Designing a minibinder against an anti-sigma factor antagonist

The surface this binder covered was a mostly helical patch on an anti-sigma factor antagonist from Thermomonosporaceae, with hydrophobic side chains and glycines lying among polar and charged residues. The structures and binding effects described here were all computed, and none was measured.

Target sequence: MDFAIAHHLEGEIAVVEVSGWIEISSAPQLRDTLIGLIDEGHLHLVLDLSPAVFLDSTGLGVLVGLLHRLRSRDGSLAIAGAKGRVYQTFQVSQLTQILTLTDTVEDAIVAVNTGVASTSSPLGERD

Starting minibinder, 81 residues: PNDNDFDLFGDDIEEMLAAAFSLIREQLKKNGASEENLEKLEKLREYFMKEMRKEKDLEFDQNEFLDRLFEALKKFLEEIQ

Computed backbone of the complex, before any changes:
């Protein structure tokens, strides 16, 4: 399976579809594409990994670095649709403590929007 | 600046390592982790920083290094639960 990456916009959020194998040979293209989106002003990203087949530690490293870069700019990242071996990679690494994973792109969009709302409006107190 | 860009095959691993430990440390603090567990995390970070820097002069397999890192983080996080 060949690596491929494409994106579209859902409002202010860039939804990035990643297919195929995410590993050392494809990780630079993944990183460069995502940084390019950030440079274009997209600070709220959803990675749709539903078409992804394989993810290794190099791919995880790219995602961790991306999250850190986004947070330093008050942005956000959510990862949608990871299944099978790809989901297991996130689960066994226990990076779900720092990476937001959802079943669907719609849920990831909600998660990213919730982060934006919390940052820009502290009136979310429920006391 | 240009110096803040990183490369997955060079200094990017050092910066990614720092990022991973920073993100995990902040999450553990939010979750109320003990000072002992935060110190264990810091010692793990120091270990991997030293290993990465030692291996720069050898045939360095970035994927194998990251496998060891994430496996160690997994074991640490499982132990403190």
């Amino acid at each position: 399976m060949d690596f491929a990456i494409a994106h579209h916009l859902e409002g202010e959020i860039a939804v990035v579809e990643v297919s195929g194998w995410i590993e050392i040979s494809s990780a630079p293209q993944l990183r460069d594409t995502l940084i390019g989106l950030i440079d274009e002003g997209h600070l709220h990203l959803v990675l749709d990994l539903s078409p992804a087949v394989f993810l290794d530690s190099t791919g995880l490293g790219v995602l961790v670095g991306l999250l850190h870069r986004l947070r330093s700019r008050d942005g956000s990242l959510a990862i949608a649709g990871a299944k099978g071996r790809v989901y297991q990679t996130f689960q066994v690494s226990q990076l779900t403590q720092i990476l937001t994973l959802t079943d669907t792109v719609e849920d990831a969009i909600v998660a990213v929007n919730t982060g934006v709302a919390s940052t820009s409006s502290p009136l979310g107190e429920r006391d | 600046p240009n110096d803040n860009d990183f490369d997955l095959f060079g200094d990017d691993i050092e910066e990614m390592l720092a990022a991973a430990f920073s993100l995990i440390r902040e999450q553990l603090k939010k979750n109320g982790a003990s000072e002992e567990n935060l110190e264990k995390l810091e010692k793990l970070r120091e270990y991997f920083m030293k290993e990465m820097r030692k291996e720069k002069d050898l045939e360095f397999d970035q994927n194998e290094f990251l496998d060891r890192l994430f496996e160690a983080l997994k074991k640490f996080l499982e132990e403190i639960q």

The binder met this patch with its first and third helices and a loop near its N-terminus. A script picked the changes, and each mutant was built from and compared with the current lead, meaning the best design up to that point. Residues belong to the binder unless marked as the target's.

Think of A to M at position 19 plus N to T at position 31 as a large downgrade to predicted binding. In the first helix, A19 had rested against target H68, while N31 only grazed target Q97. The mutant could not be placed reliably on the target. Crowding by methionine was a plausible cause, but the two changes were not separated.

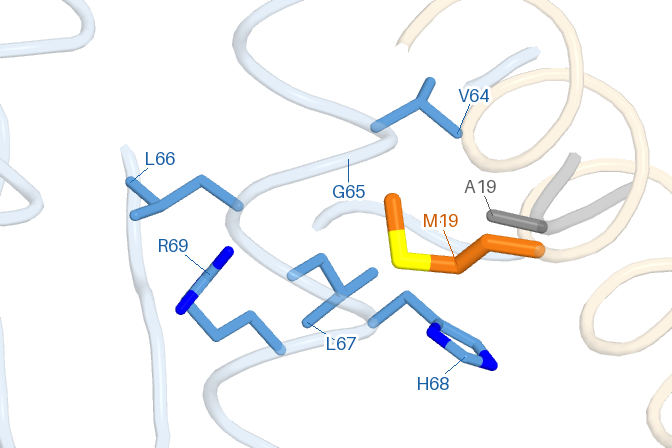
A to M at position 19, overlaid on the earlier pose near target V64, G65 and H68, with the old side chain gray, the new one orange and target residues blue. Dashes in these pictures mark polar contacts in a single prediction; some don't hold up in repeat predictions, and the text doesn't count them.

Changing L to D at position 23 strongly destabilized the modelled complex. L23, also in the first helix, had nestled among target L67, H68, R71 and I98, and with aspartate no dependable binding mode emerged. Burying a short, charged side chain there probably cost far more than the nearby arginine could repay.

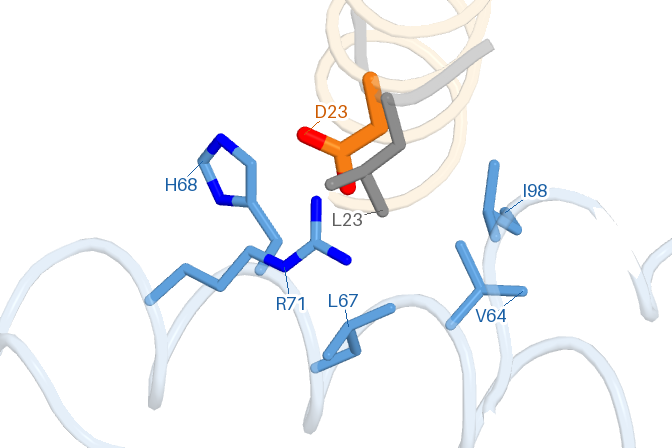
L to D at position 23, overlaid on the earlier pose among target V64, L67, H68, R71 and I98.

The outcome of F to W at position 6, L to I at position 23 and F to L at position 70 was a large predicted loss of binding. F6 had no steady partner, but L23 filled the site just described, and F70 in the third helix lay against target S57, L60 and L95. The mutant's placement was uncertain. Reshaping two hydrophobic contacts may have spoiled the fit, though no single change could be blamed.

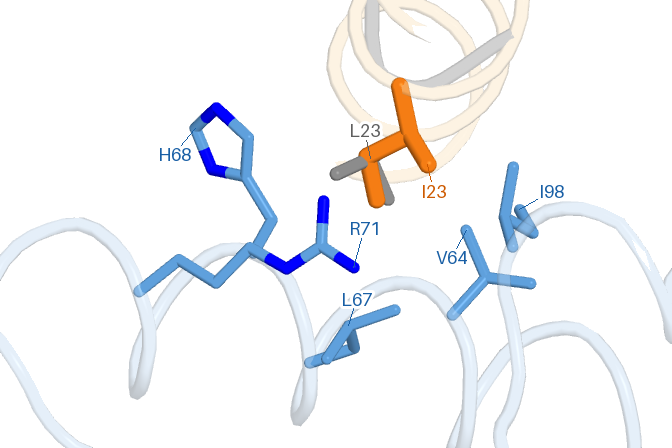
L to I at position 23, overlaid on the earlier pose beside target L67, H68, R71 and I98.

It seemed that Q to H at position 27 was favorable to predicted binding, and this mutant became the current lead. Glutamine had only brushed target Q97 and I98 from the first helix. Histidine packed against both and hydrogen bonded to that Q97, suggesting that a flat ring with polar nitrogens suited this mixed spot. Elsewhere, N63 gained a hydrogen bond to the backbone of target T58, F70 reached target V64, and L8 lost touch with target P28.

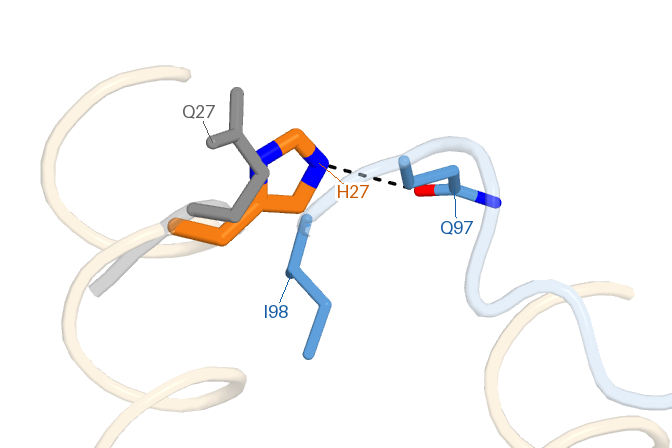
Q to H at position 27, with target Q97 and I98.

For K to A at position 74, the computed verdict was a gain, and the change was kept. Lysine had leaned on target Q94 from the third helix, whereas alanine touched both target S93 and Q94. A small, helix-favoring residue may have fitted more easily than a long, flexible one.

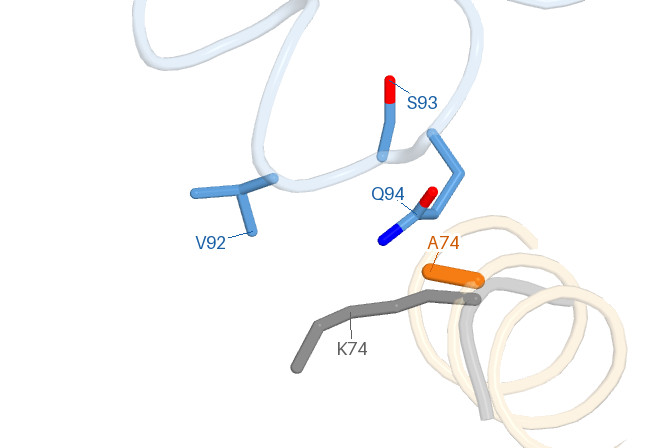
K to A at position 74, with target V92, S93 and Q94.

Here was the takeaway for L to F at position 66: predicted binding deteriorated. Both side chains lay against target S57 and T58 from the third helix, and Q62 even picked up target I24. The contacts did not explain the loss, although the ring may have been an awkward fit. Leucine stayed.

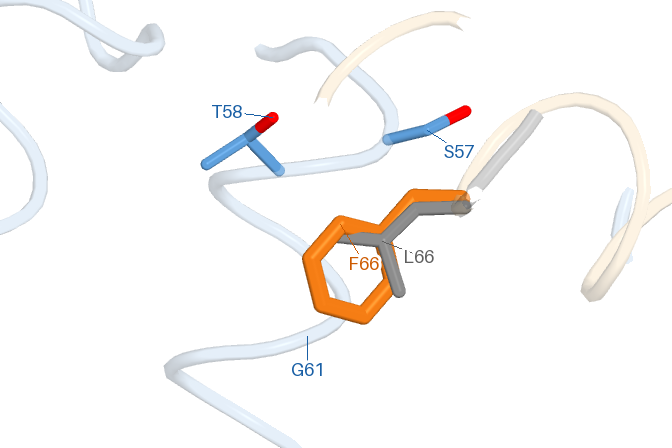
L to F at position 66, with target S57, T58 and G61.

Think of N to I at position 63 as roughly neutral for modelled binding. This third-helix residue traded its hydrogen bonds with target T58 for packing against target I24. Meanwhile, E15 lost a salt bridge to target R69, and M16 lost contact with target V62. The new hydrophobic contact may have offset those losses, but the change was not adopted.

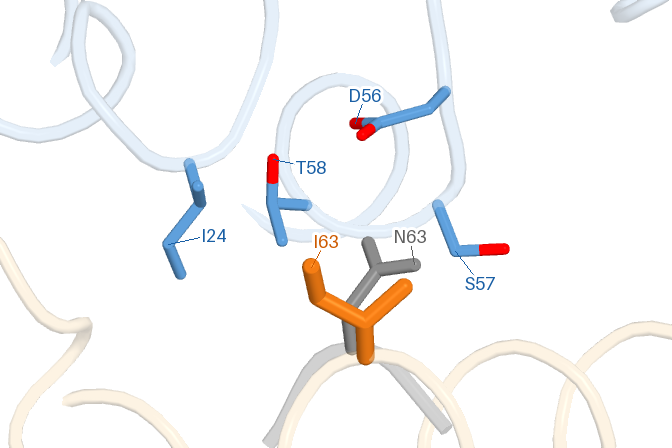
N to I at position 63, with target I24, D56, S57 and T58.

Changing A to L at position 19 severely destabilized the predicted complex. Alanine had been tucked against target V64 and H68, and the leucine mutant found no convincing position on the target. Together with the earlier methionine mutant, this suggested that the helices approached too closely here for a large side chain.

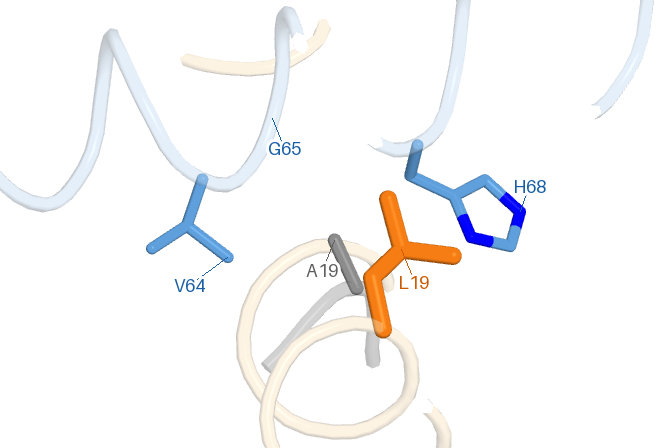
A to L at position 19, with target V64, G65 and H68.

The outcome of A to P at position 74 was a large loss of computed binding. Proline retained the contacts with target S93 and Q94 and added target V92, so missing contacts were not the explanation. More likely it distorted the third helix, since proline lacks the backbone NH needed for helical hydrogen bonding.

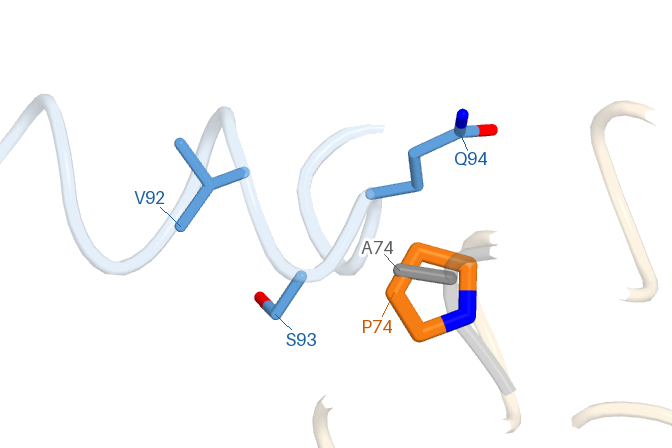
A to P at position 74, with target V92, S93 and Q94.

Placed in the current lead, H to N at position 27 appeared unfavorable to predicted binding. Asparagine still touched target I98 but gave up both the hydrogen bond and the packing with target Q97, perhaps because it was too short. The binder's I24 also lost target I98 and M16 lost target V62, which F6 now touched. Histidine stayed.

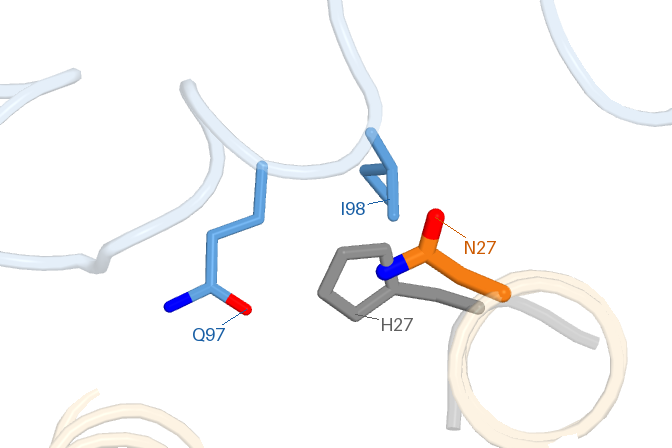
H to N at position 27, with target Q97 and I98.

For D to E at position 67, the computed verdict was neutral, and aspartate was retained. Its hydrogen bond from the third helix to target S57 dwindled to a glancing contact with the longer glutamate. However, N63 gained a hydrogen bond to that serine's backbone and F6 met target R31, which may have compensated.

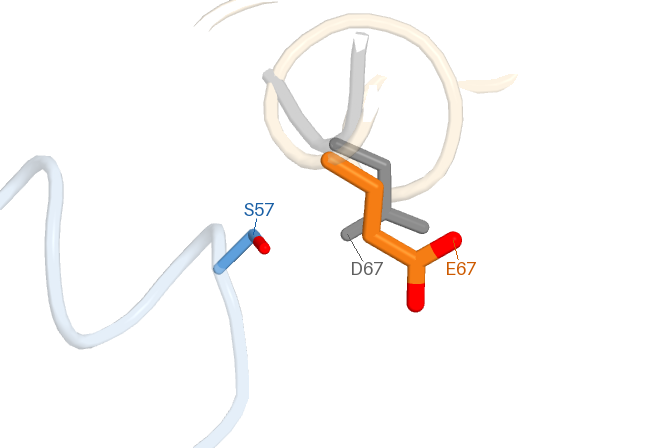
D to E at position 67, with target S57.

The takeaway for P to S at position 1, D to G at position 7 and D to Q at position 12 was that predicted binding improved, and all three entered the current lead. Position 1 still had no steady partner, while G7 in the loop now skimmed target I24 and P28. In the first helix, Q12 kept the packing against target R31 but lost aspartate's salt bridge, and E15 formed one with that arginine instead. L8 also gained target A27, and Q62 gained target I24. A more flexible, less acidic N-terminal region may have settled better, but the credit could not be divided.

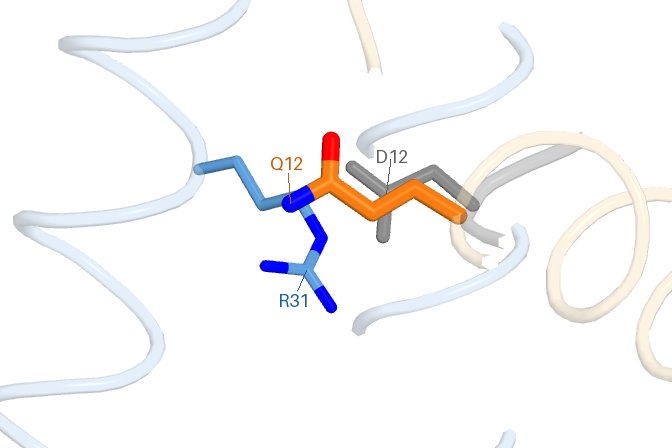
D to Q at position 12, with target R31.

Think of F to Y at position 6, E to F at position 15 and A to L at position 19 as a major downgrade to expected binding. No reliable complex emerged. F6 had only grazed target I24 and S25, but E15 had made salt bridges to target R31 and R69, which phenylalanine cannot do. Leucine at position 19, facing target V64 and H68, had already been very damaging alone and could have accounted for the result.

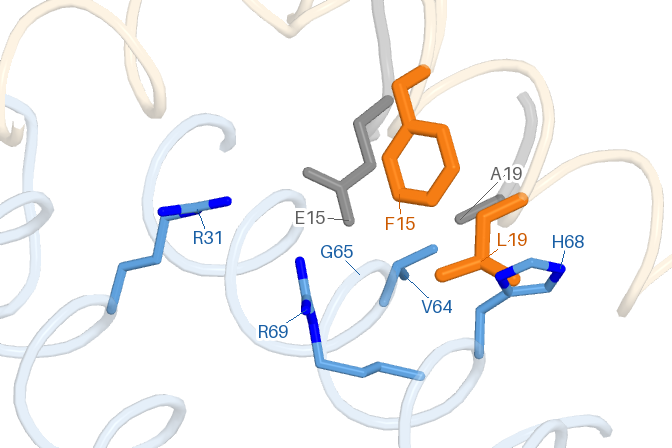
A to L at position 19 and E to F at position 15, overlaid on the earlier pose near target R31, V64, H68 and R69.

Combining A to E at position 20, S to L at position 22 and Q to N at position 81 greatly destabilized the modelled complex, leaving its geometry uncertain. In the first helix, A20 had lightly touched target V64 and S22 had hydrogen bonded to target H68, while the terminal Q81 just reached target Q97. A charge beside valine or the loss of serine's hydroxyl could have hurt, but neither was tested alone.

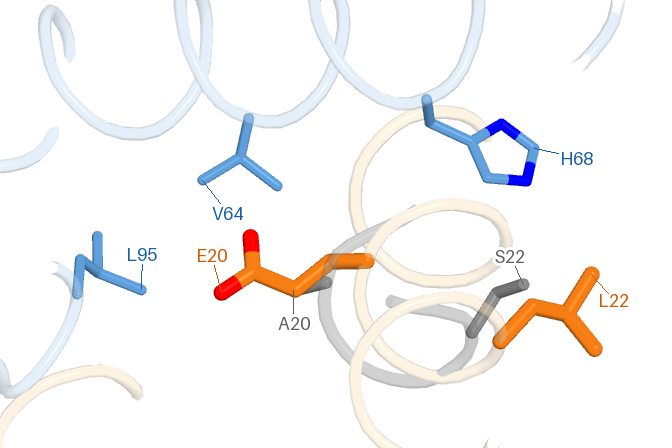
A to E at position 20 and S to L at position 22, overlaid on the earlier pose near target V64, H68 and L95.

The outcome of Q to E at position 12, D to G at position 57 and A to R at position 74 was a predicted loss of binding. E12 made a salt bridge to target R31 but also sat near the like charge of target D32. Position 57, in the second helix, had no steady target contact either way, and R74 touched target Q94 as well as S93. Charge repulsion, a helix loosened by glycine and the return of a long side chain at position 74 were all possible causes.

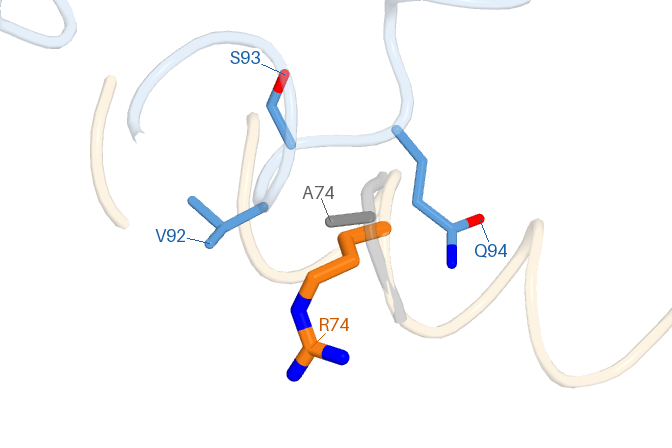
A to R at position 74, with target V92, S93 and Q94.

It seemed that M to A at position 16 was inconsequential for predicted binding, so the current lead stood. Both residues packed from the first helix against target G61. Glycine lets a neighboring helix come close, so a methyl group was apparently enough.

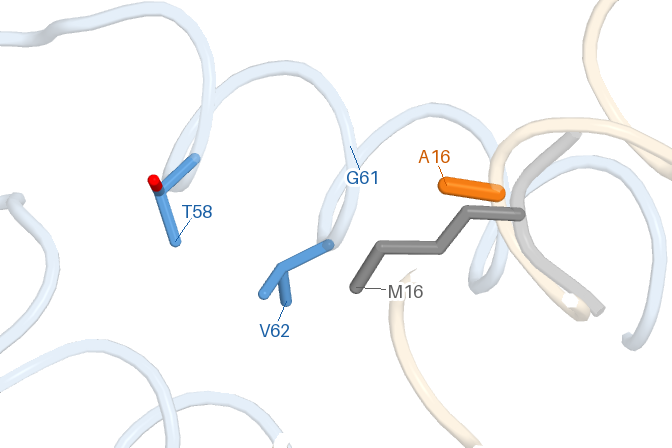
M to A at position 16, with target T58, G61 and V62.

For F to Y at position 6 alone, the computed verdict was neutral, and phenylalanine stayed. Tyrosine rested against target I24 and S25, which phenylalanine had only brushed. Extra contact from this loop position evidently counted for little.

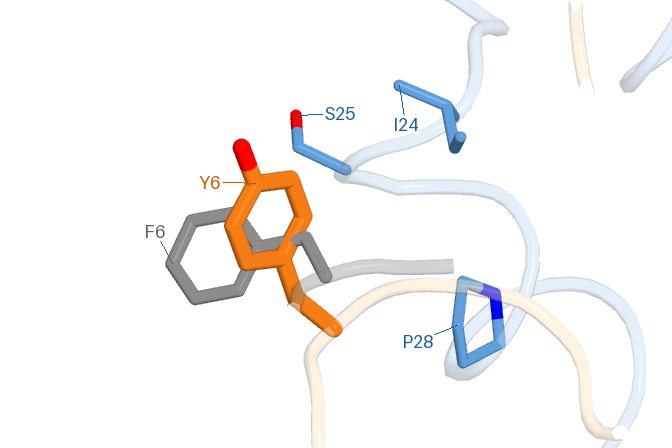
F to Y at position 6, with target I24, S25 and P28.

Here was the takeaway for M to A at position 16 with L to A at position 28: modelled binding improved, and both were carried forward. A16 still met target G61, and position 28 in the first helix had no steady target contact before or after. Elsewhere, L77 and Q81 gained packing against target Q97. Because the change at position 16 had been neutral alone, the benefit probably came from position 28 or the combination, perhaps through a small shift between the binder's helices.

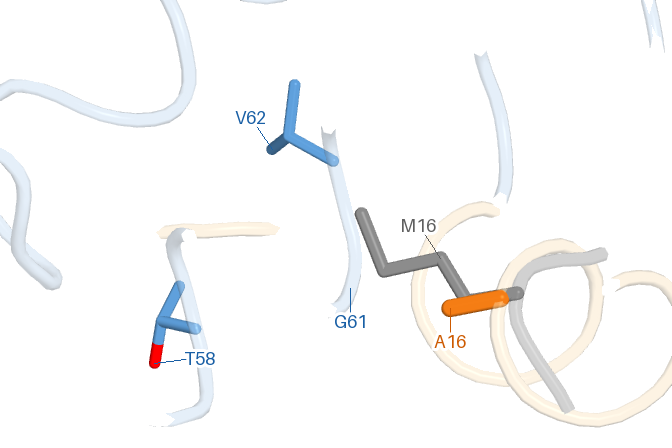
M to A at position 16 in the double mutant, with target T58, G61 and V62.

Think of D to P at position 5 as a neutral change for predicted binding, and one that was not kept. Neither residue made lasting contact with the target, and the loop presumably accommodated proline more easily than the helix had at position 74.

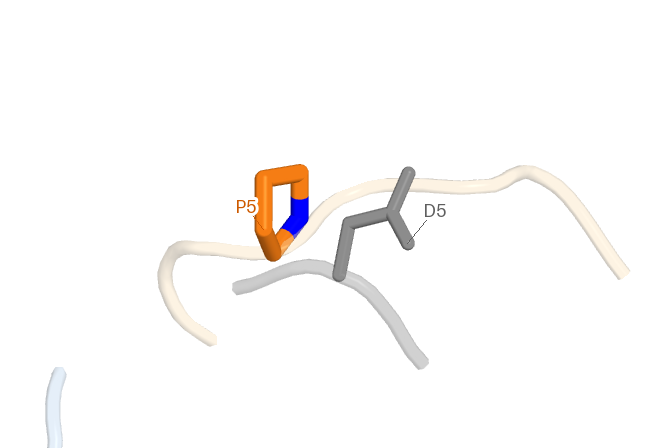
D to P at position 5, with no target residue near enough to be drawn.

The best design overall was the mutant that introduced alanine at positions 16 and 28 together. It also carried S1, G7, Q12, H27 and A74, and it was predicted to bind far better than the start, with a confidently modelled interface.

Final sequence: SNDNDFGLFGDQIEEALAAAFSLIREHAKKNGASEENLEKLEKLREYFMKEMRKEKDLEFDQNEFLDRLFEALAKFLEEIQ

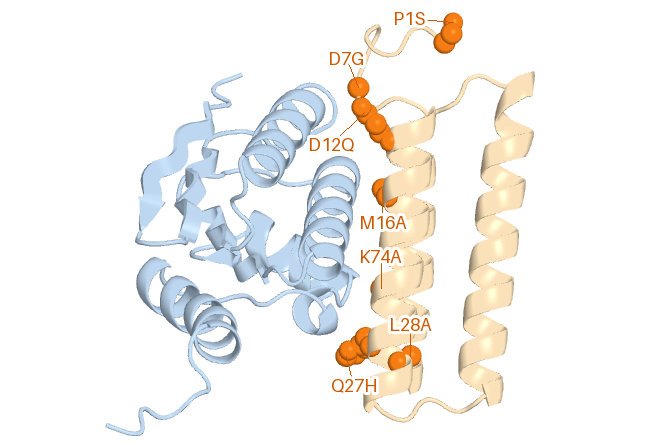
The whole final complex, with the target pale blue, the binder pale orange and side chains that differ from the start as orange spheres.

For this target, the predictions favored a hydrophobic center with small residues where the two proteins came close. L23 sat among target V64, L67, H68, R71 and I98, while F70 covered target S57, L60, G61, V64 and L95, although F70 was never changed alone. Leucine was preferred to phenylalanine at position 66, and L8 and L77 extended the packing. Alanine suited position 19 against target V64 and H68 and position 74 against target S93 and Q94, and it sufficed at position 16 over target G61.

Around that center, the predictions favored polar side chains that reached their partners, most clearly histidine at position 27 beside target Q97 and I98. The best model also paired E15 with target R31 and R69, Q12 with target R31, S22 with target H68 and E78 with target Q94, though none of these was tested in isolation. N63 and D67 hydrogen bonded to the target's stretch from D56 to T58, but each tolerated a substitution. The things to avoid, going by the predictions, were bulk at position 19, a negative charge at position 23, the shorter asparagine at position 27, and proline or, less certainly, a long basic side chain at position 74.